User: An arginine sits on a strand of my target, a YwbE family protein from Algoriphagus. How does this antibody Fv meet it?

Target: MDRKTLPGNIRKNIQIGDEVTIVQKHHQRSGELTEGFVKRILTSSPSHPHGIKVMLDTGEVGRVKEVFPEED

Starting Fv: VH: QVQLVQSGAEVKKPGASVKVSCKASGYTISKYEMNWMRQAPGQGLEWMGWILSNHDIIKYADKFQGRVTFTLDTSISTAYMELSRLRSDDTAVYYCAREENPRGYPLAYWGQGTLVTVSS VL: DVVMTQSPLSLPVTLGQPASISCRSSQSLLTRNGDTLLHWYLQKPGQSPQLLIYKVSNRASGVPDRFSGSGSGTDFTLKISRVEAEDVGVYYCMQTLEAPLTFGQGTKLEIK

Predicted starting complex, target first:
């Protein structure tokens, strides 16, 4: 892994347009990750034990695992 | 070609409910956010919320939380907006609208609007 | 909530002359990936709103090149280089950065 990441369970770590990995509901058992850019943040609370729920700009919905901070 | 066709005008008394339909053609309704807006006579546009295909992904504007319900019936390609406990200040034209694509293209396709009049 | 403020609210214009409409947001509409989520709509009399400009400066399909958008951060402008009779209506800016999605108050463009 060449990039620093932030945890996906803290809402303030996530902004619209961030690059993230998510776990979709149907991938929860496998742990398969989907990478994309945040279009909407769906969790209103400041944190969630399984990750902040987002929708990607490609339409997928899931709980954020990792947030990739803005590069230089 | 994407088209959104809404149900006809309605007249309601205060305290009643109204259910506006929005029939979609030219695409699979469950693939895109369906947004609902309203516009009181002579006033600007107000966003009410959106629904995406499965019923787990819905956002209501806080002002309407507890009074509005969005549903989809994918078998007939129709979205519904139901507003309960109507007041006279709910008199407005109600619109459904869809984004062109998920990548931030805004509300590109609009229904023709449904006038809901609330009067005693 | 992101508050969108337009000026002027009423804009009488002579045919063939330029027009300019300002929109300000209460916070930056710039996303981390470089997009700015500010859009312009025209609502012609008796019609639904129609998309004119998306992401500040991109014309929607079929929109004449006499319409242009500019701005950054919190300050945005829609310009019409030469107003035509078909341009009459109410112009709205709208943000899609965060819910609730919000519109400016509208600018009514009229031919004087």
């Amino acid at each position: 892994m060449d990039r620093k990441t932030l945890p996906g369970n803290i809402r303030k770590n996530i902004q619209i347009g961030d690059e993230v990995t998510i776990v979709q509901k149907h991938h929860q058992r496998s742990g398969e990750l989907t990478e994309g850019f945040v279009k909407r943040i769906l969790t209103s609370s400041p944190s969630h034990p399984h990750g902040i729920k987002v929708m990607l700009d490609t339409g997928e919905v899931g709980r954020v695992k990792e947030v990739f901070p803005e590069e230089d | 070609q994407v088209q959104l066709v809404q149900s006809g005008a309605e007249v309601k008394k205060p305290g009643a409910s109204v259910k506006v339909s929005c029939k979609a053609s030219g695409y699979t309704i469950s693939k895109y956010e369906m947004n609902w807006m309203r516009q009181a006579p002579g006033q600007g546009l107000e966003w009410m919320g959106w629904i995406l295909s499965n019923h787990d992904i819905i956002k209501y504007a806080d002002k309407f939380q507890g009074r509005v319900t969005f549903t989809l019936d994918t078998s007939i390609s129709t979205a519904y907006m139901e507003l309960s406990r109507l007041r006279s200040d709910d008199t407005a034209v109600y619109y459904c609208a869809r984004e062109e694509n998920p990548r931030g293209y805004p509300l590109a396709y609009w229904g023709q609007g449904t006038l809901v009049t609330v009067s005693s | 909530d992101v508050v969108m403020t337009q000026s002027p609210l009423s804009l009488p214009v002579t045919l063939g002359q330029p027009a300019s409409i300002s929109c300000r947001s209460s916070q930056s509409l710039l996303t981390r990936n470089g997009d700015t989520l500010l859009h312009w709509y025209l609502q012609k009399p008796g019609q639904s709103p129609q998309l004119l400009i998306y992401k500040v400066s991109n014309r929607a399909s079929g929109v004449p090149d006499r319409f242009s958008g500019s701005g950054s951060g919190t300050d945005f402008t829609l310009k019409i280089s030469r107003v035509e009779a078909e341009d009459v209506g109410v112009y709205y800016c709208m943000q899609t950065l965060e819910a609730p999605l919000t519109f400016g108050q509208g600018t009514k463009l009229e031919i004087k």

Expert: That arginine, R40, forms a salt bridge with H:E33 and lies against H:W50. H: and L: mark the antibody's heavy and light chains, each numbered sequentially; target residues have no prefix. CDR-H2 covers the hydrophobic L42, M55 and V61, CDR-H3 reaches K39 and D57, and CDR-L1 follows Q15 through D18. All structures and binding outcomes here are predicted rather than measured.

User: Is this binder improved by H:I57L?

Expert: It appears not; predicted binding hardly changes. This CDR-H2 residue keeps V61 but leaves L42, while salt bridges appear from H:E33 to K39 and H:D56 to K53. The start remains the working design.

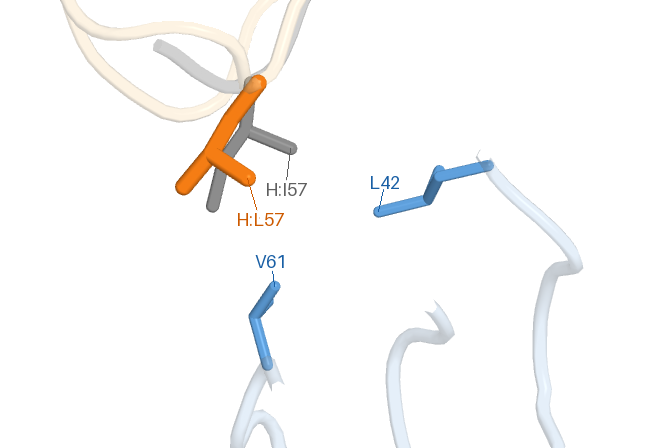
H:I57L beside L42 and V61, with the old side chain gray, the new one orange and target residues blue. Throughout, dashed lines are the polar contacts of just the one model drawn; the text goes by what most predictions agree on, which may be fewer bonds.

User: What happens to binding if we go with H:I57L+L:L101K?

Expert: It is predicted to weaken, and no reliable pose emerges. Since H:I57L alone is neutral, suspicion falls on the lysine: L:L101 in CDR-L3 grazes R40, which could repel a positive charge.

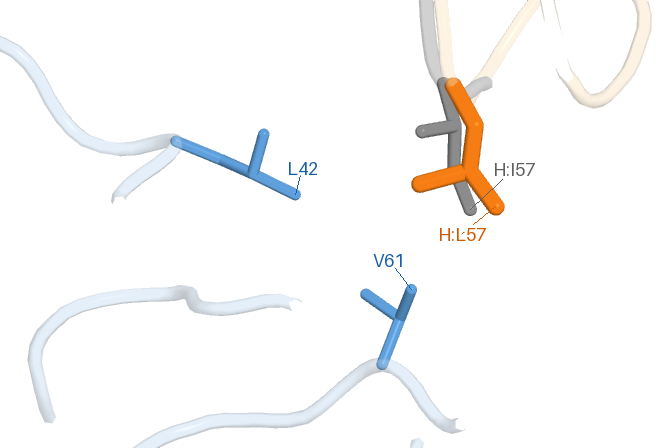
H:I57L near L42 and V61, overlaid on the earlier pose.

User: True or false: compared with the working design, H:I57L+H:P102I changes binding very little.

Expert: False; predicted binding improves, and both mutations stay. H:L57 trades L42 for M55 and keeps V61. In CDR-H3, H:I102 gives up proline's contact with T58 and backbone hydrogen bond to K39. Contacts with D57 and I16 also go, but the first round's salt bridges return, and H:E99 gains one to R40. Replacing proline may let the loop settle differently.

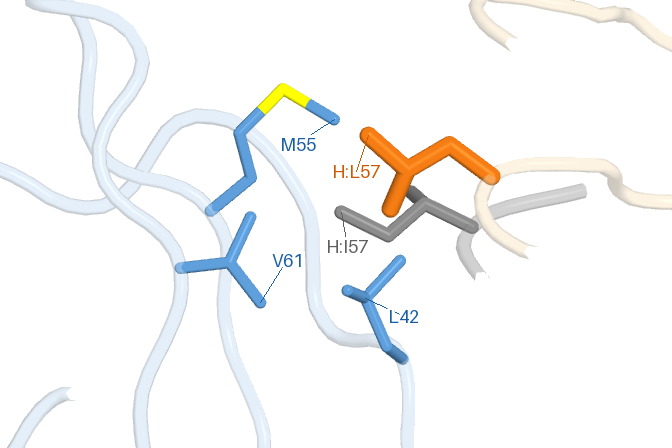
H:I57L with L42, M55 and V61.

User: How would L:R32S+L:D35K change engagement with the target?

Expert: It sharply weakens modelled engagement. In CDR-L1, L:R32 bonds to N13's backbone and pairs with D18, while L:D35 has no lasting contact. The variant cannot be placed reliably, and this round cannot separate the two mutations.

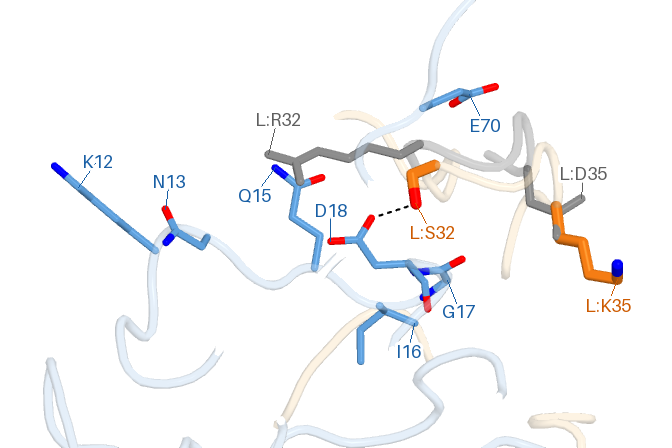
L:R32S+L:D35K around N13, Q15, I16 and D18.

User: Is the binder improved by H:Y105K+L:L37W?

Expert: It appears not; predicted binding worsens greatly. H:Y105 rests against K39 and hydrogen-bonds to D57, while L:L37 skims I16. The new pose is uncertain, so repulsion from K39 and crowding by tryptophan are only possibilities.

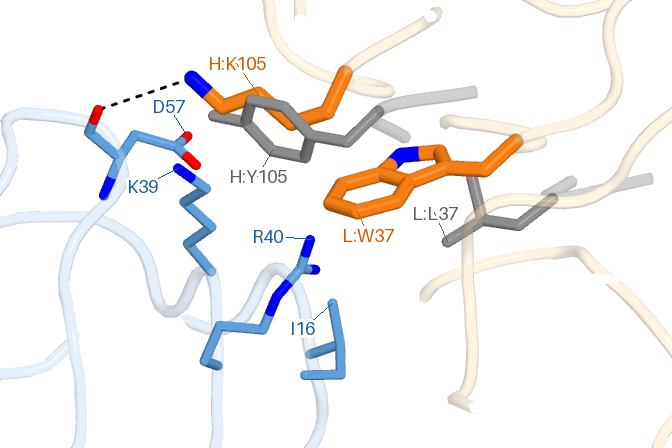
H:Y105K+L:L37W with I16, K39, R40 and D57.

User: What happens if we go with H:N101S+L:L101F?

Expert: Predicted binding improves, and both join the working design. Neither residue at H:101 holds the target steadily, but L:F101 reaches R40 where leucine does not. An aromatic face suits arginine's flat, charged end. H:R103 also regains D57, and L:T31 regains I16. The credit cannot be divided from this round alone.

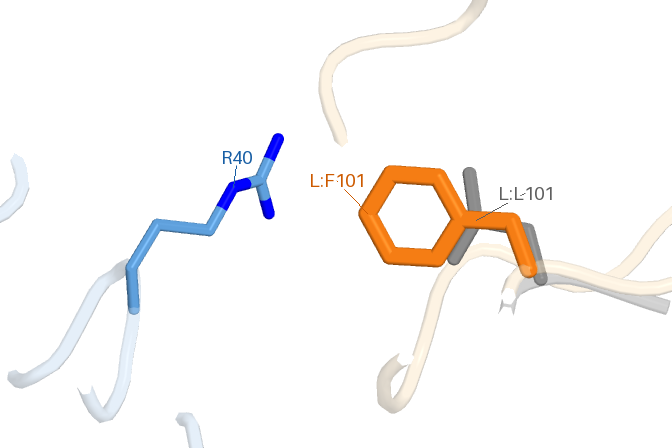
L:L101F beside R40.

User: True or false: H:L57W+L:T31V changes binding very little.

Expert: False; computed binding deteriorates badly. Tryptophan adds L42 and K53 to leucine's V61 contact, but the H:D56 bridge to K53 disappears, as do the links from H:R103 and H:Y105 to D57. Valine only brushes Q15 and I16, whereas threonine sits against I16. Either the added bulk or the missing hydroxyl could be responsible.

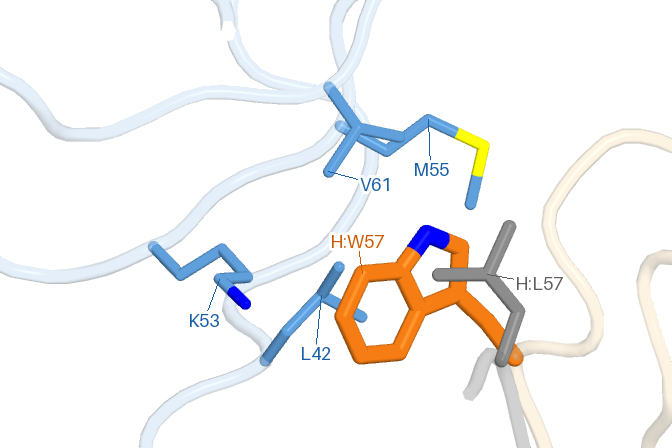
H:L57W among L42, K53, M55 and V61.

User: How would L:F101L change engagement?

Expert: It greatly weakens predicted engagement. Restoring leucine removes the R40 contact, and H:R103 loses D57. Because H:S101 remains, this reversal isolates the phenylalanine and supports its part in the earlier gain.

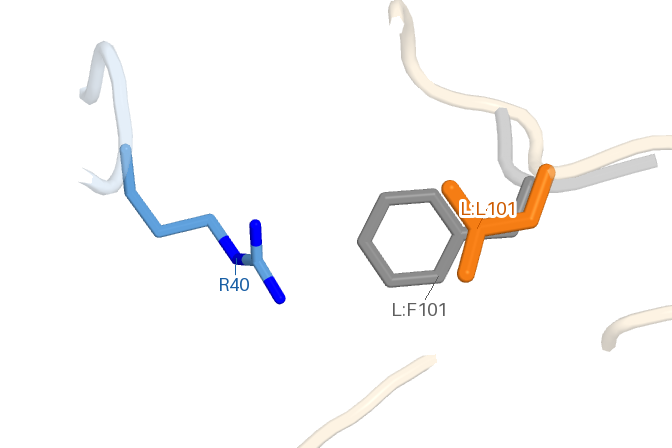
L:F101L beside R40.

User: Is the binder improved by L:R32W?

Expert: It appears not; modelled binding is much worse. Tryptophan touches G17, D18, F37 and E70, but lacks arginine's salt bridge to D18, hydrogen bond to Q15 and backbone bond with I16. L:N33 also leaves G17. Ring packing seems a poor substitute for polar bonds here.

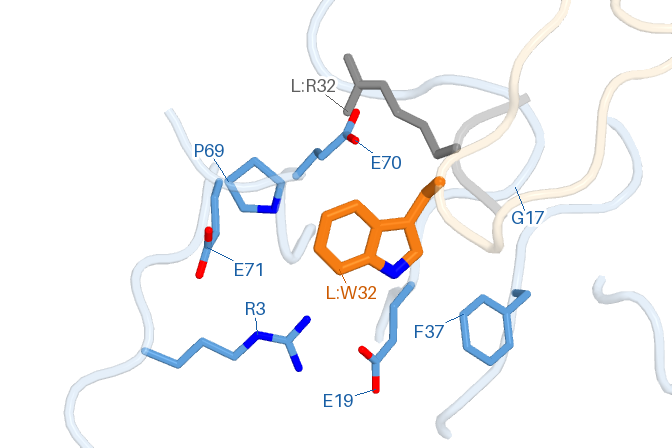
L:R32W near G17, F37 and E70.

User: What happens with H:L57W+H:Y105H?

Expert: Binding is expected to get far weaker, and the pose is unresolved. H:L57 normally touches V61, and H:Y105 bonds to both the backbone and side chain of D57. Histidine may be too short for that, but tryptophan also features in an earlier loss, so either could matter.

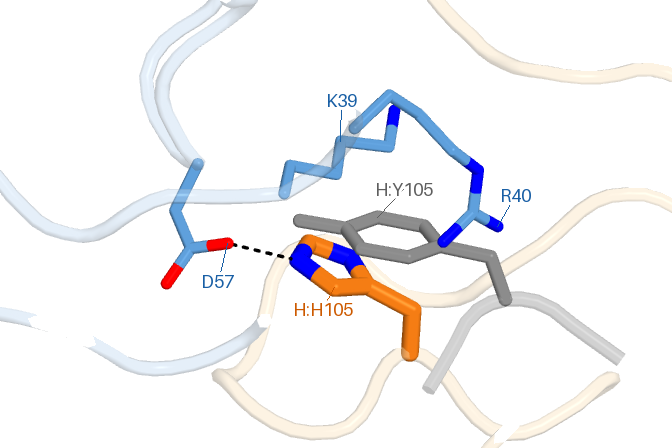
H:Y105H with K39, R40 and D57.

User: True or false: L:T31I changes binding very little.

Expert: False; predicted binding deteriorates. Isoleucine meets I16 as threonine does, but L:N33 loses G17. The small, polar threonine may help position the rest of CDR-L1.

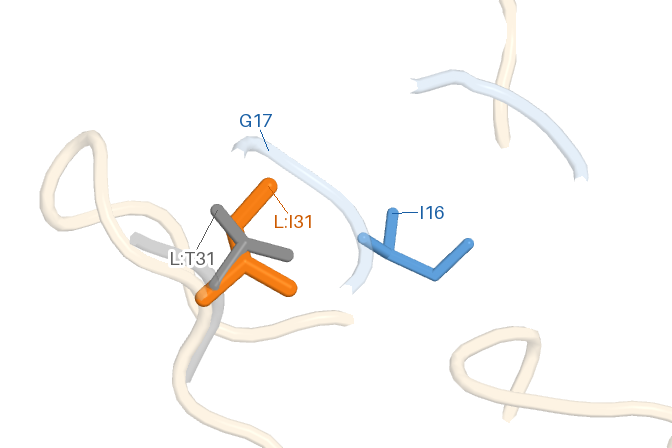
L:T31I beside I16 and G17.

User: How would L:R32S alone change engagement?

Expert: It strengthens predicted engagement and enters the working design. Serine gives up Q15, E70 and the salt bridge, yet keeps the backbone bond with I16, stays against G17 and D18, and hydrogen-bonds to D18. A short polar side chain may fit with less cost in flexibility. This casts suspicion on L:D35K in the earlier pairing, although the background differs.

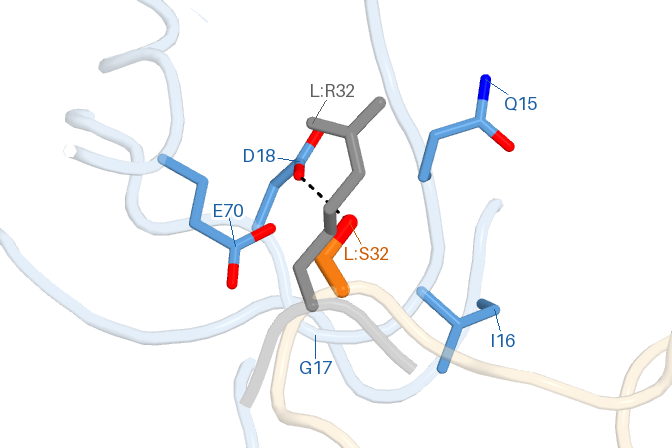
L:R32S with Q15, I16, G17, D18 and E70.

User: Is the binder improved by H:R103S+L:D35K?

Expert: It appears not; computed binding falls steeply, leaving no dependable pose. Beforehand, H:R103 only grazes D57 and L:D35 has no stable target partner, so their contacts do not explain the drop.

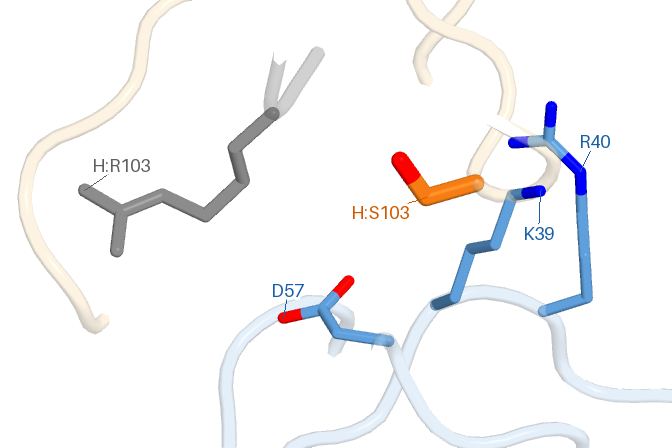
H:R103S near K39, R40 and D57, overlaid on the earlier pose.

User: What happens if we go with just H:R103S?

Expert: Predicted binding gets much weaker. Serine loses the faint D57 contact, and H:Y105 loses its hydrogen bond there too. Arginine may support the shape of CDR-H3 or offer favorable charge near that aspartate.

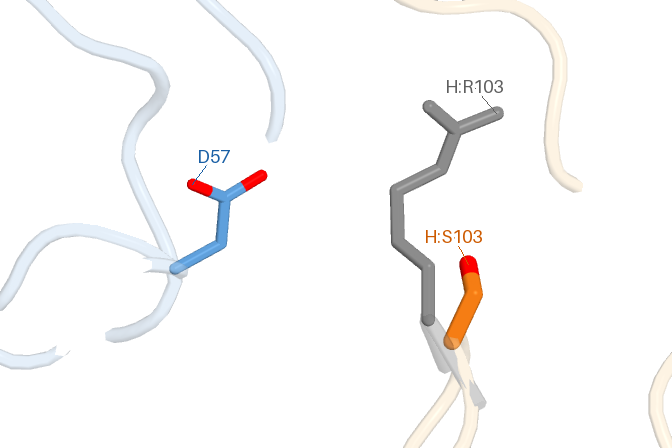
H:R103S beside D57.

User: True or false: H:R103S+L:N33M changes binding very little.

Expert: False; modelled binding deteriorates. Both links to D57 vanish again, while methionine keeps asparagine's G17 contact and adds F37. The loss is milder than with H:R103S alone, suggesting partial compensation, but L:N33M is untested by itself. Neither mutation is kept.

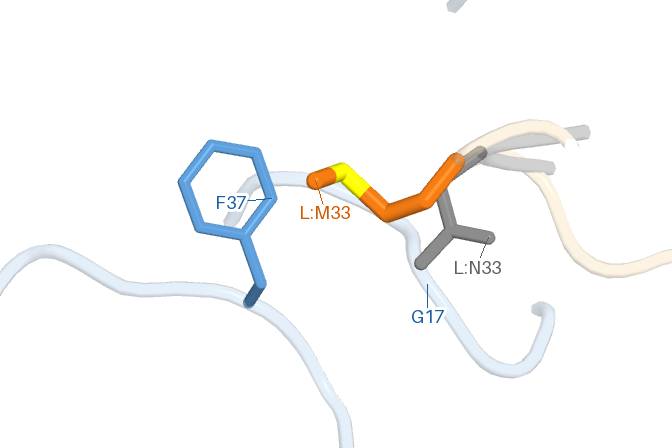
L:N33M with G17 and F37.

User: Which design is best overall?

Expert: The one carrying H:I57L+H:N101S+H:P102I+L:R32S+L:L101F. It is predicted to bind far better than the start, with moderate confidence in its interface.

Final Fv: VH: QVQLVQSGAEVKKPGASVKVSCKASGYTISKYEMNWMRQAPGQGLEWMGWILSNHDLIKYADKFQGRVTFTLDTSISTAYMELSRLRSDDTAVYYCAREESIRGYPLAYWGQGTLVTVSS VL: DVVMTQSPLSLPVTLGQPASISCRSSQSLLTSNGDTLLHWYLQKPGQSPQLLIYKVSNRASGVPDRFSGSGSGTDFTLKISRVEAEDVGVYYCMQTLEAPFTFGQGTKLEIK

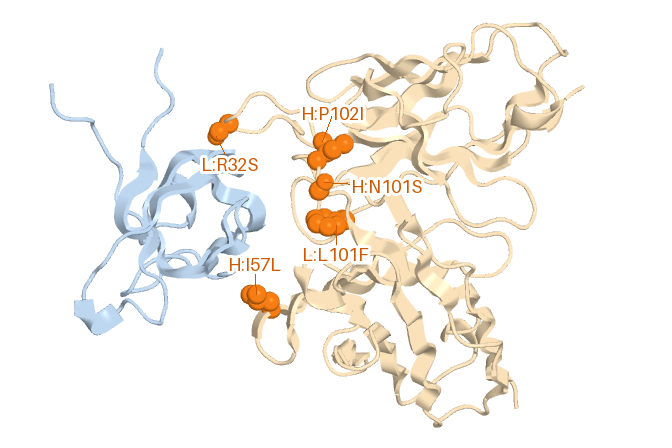
The final complex, with the target pale blue, the binder pale orange and changed side chains as orange spheres.

User: What does this target want from a binder?

Expert: The predictions favor acidic side chains facing its basic strands: H:E33 and H:E99 against K39 and R40, and H:D56 against K53. They favor aromatics beside R40, at H:W50 and especially L:F101, and medium-sized hydrophobic residues at H:52 and H:57 over M55 and V61. In CDR-H3, they prefer isoleucine to proline at H:102, at least alongside H:L57, with H:Y105 bonding to D57 and H:R103 nearby. Along I16 through D18, they favor the small polar L:T31 and L:S32, with L:N33 and L:L97 adding contact.

They disfavor tryptophan at L:32, isoleucine at L:31 and serine at H:103. On evidence from paired mutations only, they also argue against lysine at L:101 or L:35, tryptophan at H:57, and replacing H:Y105.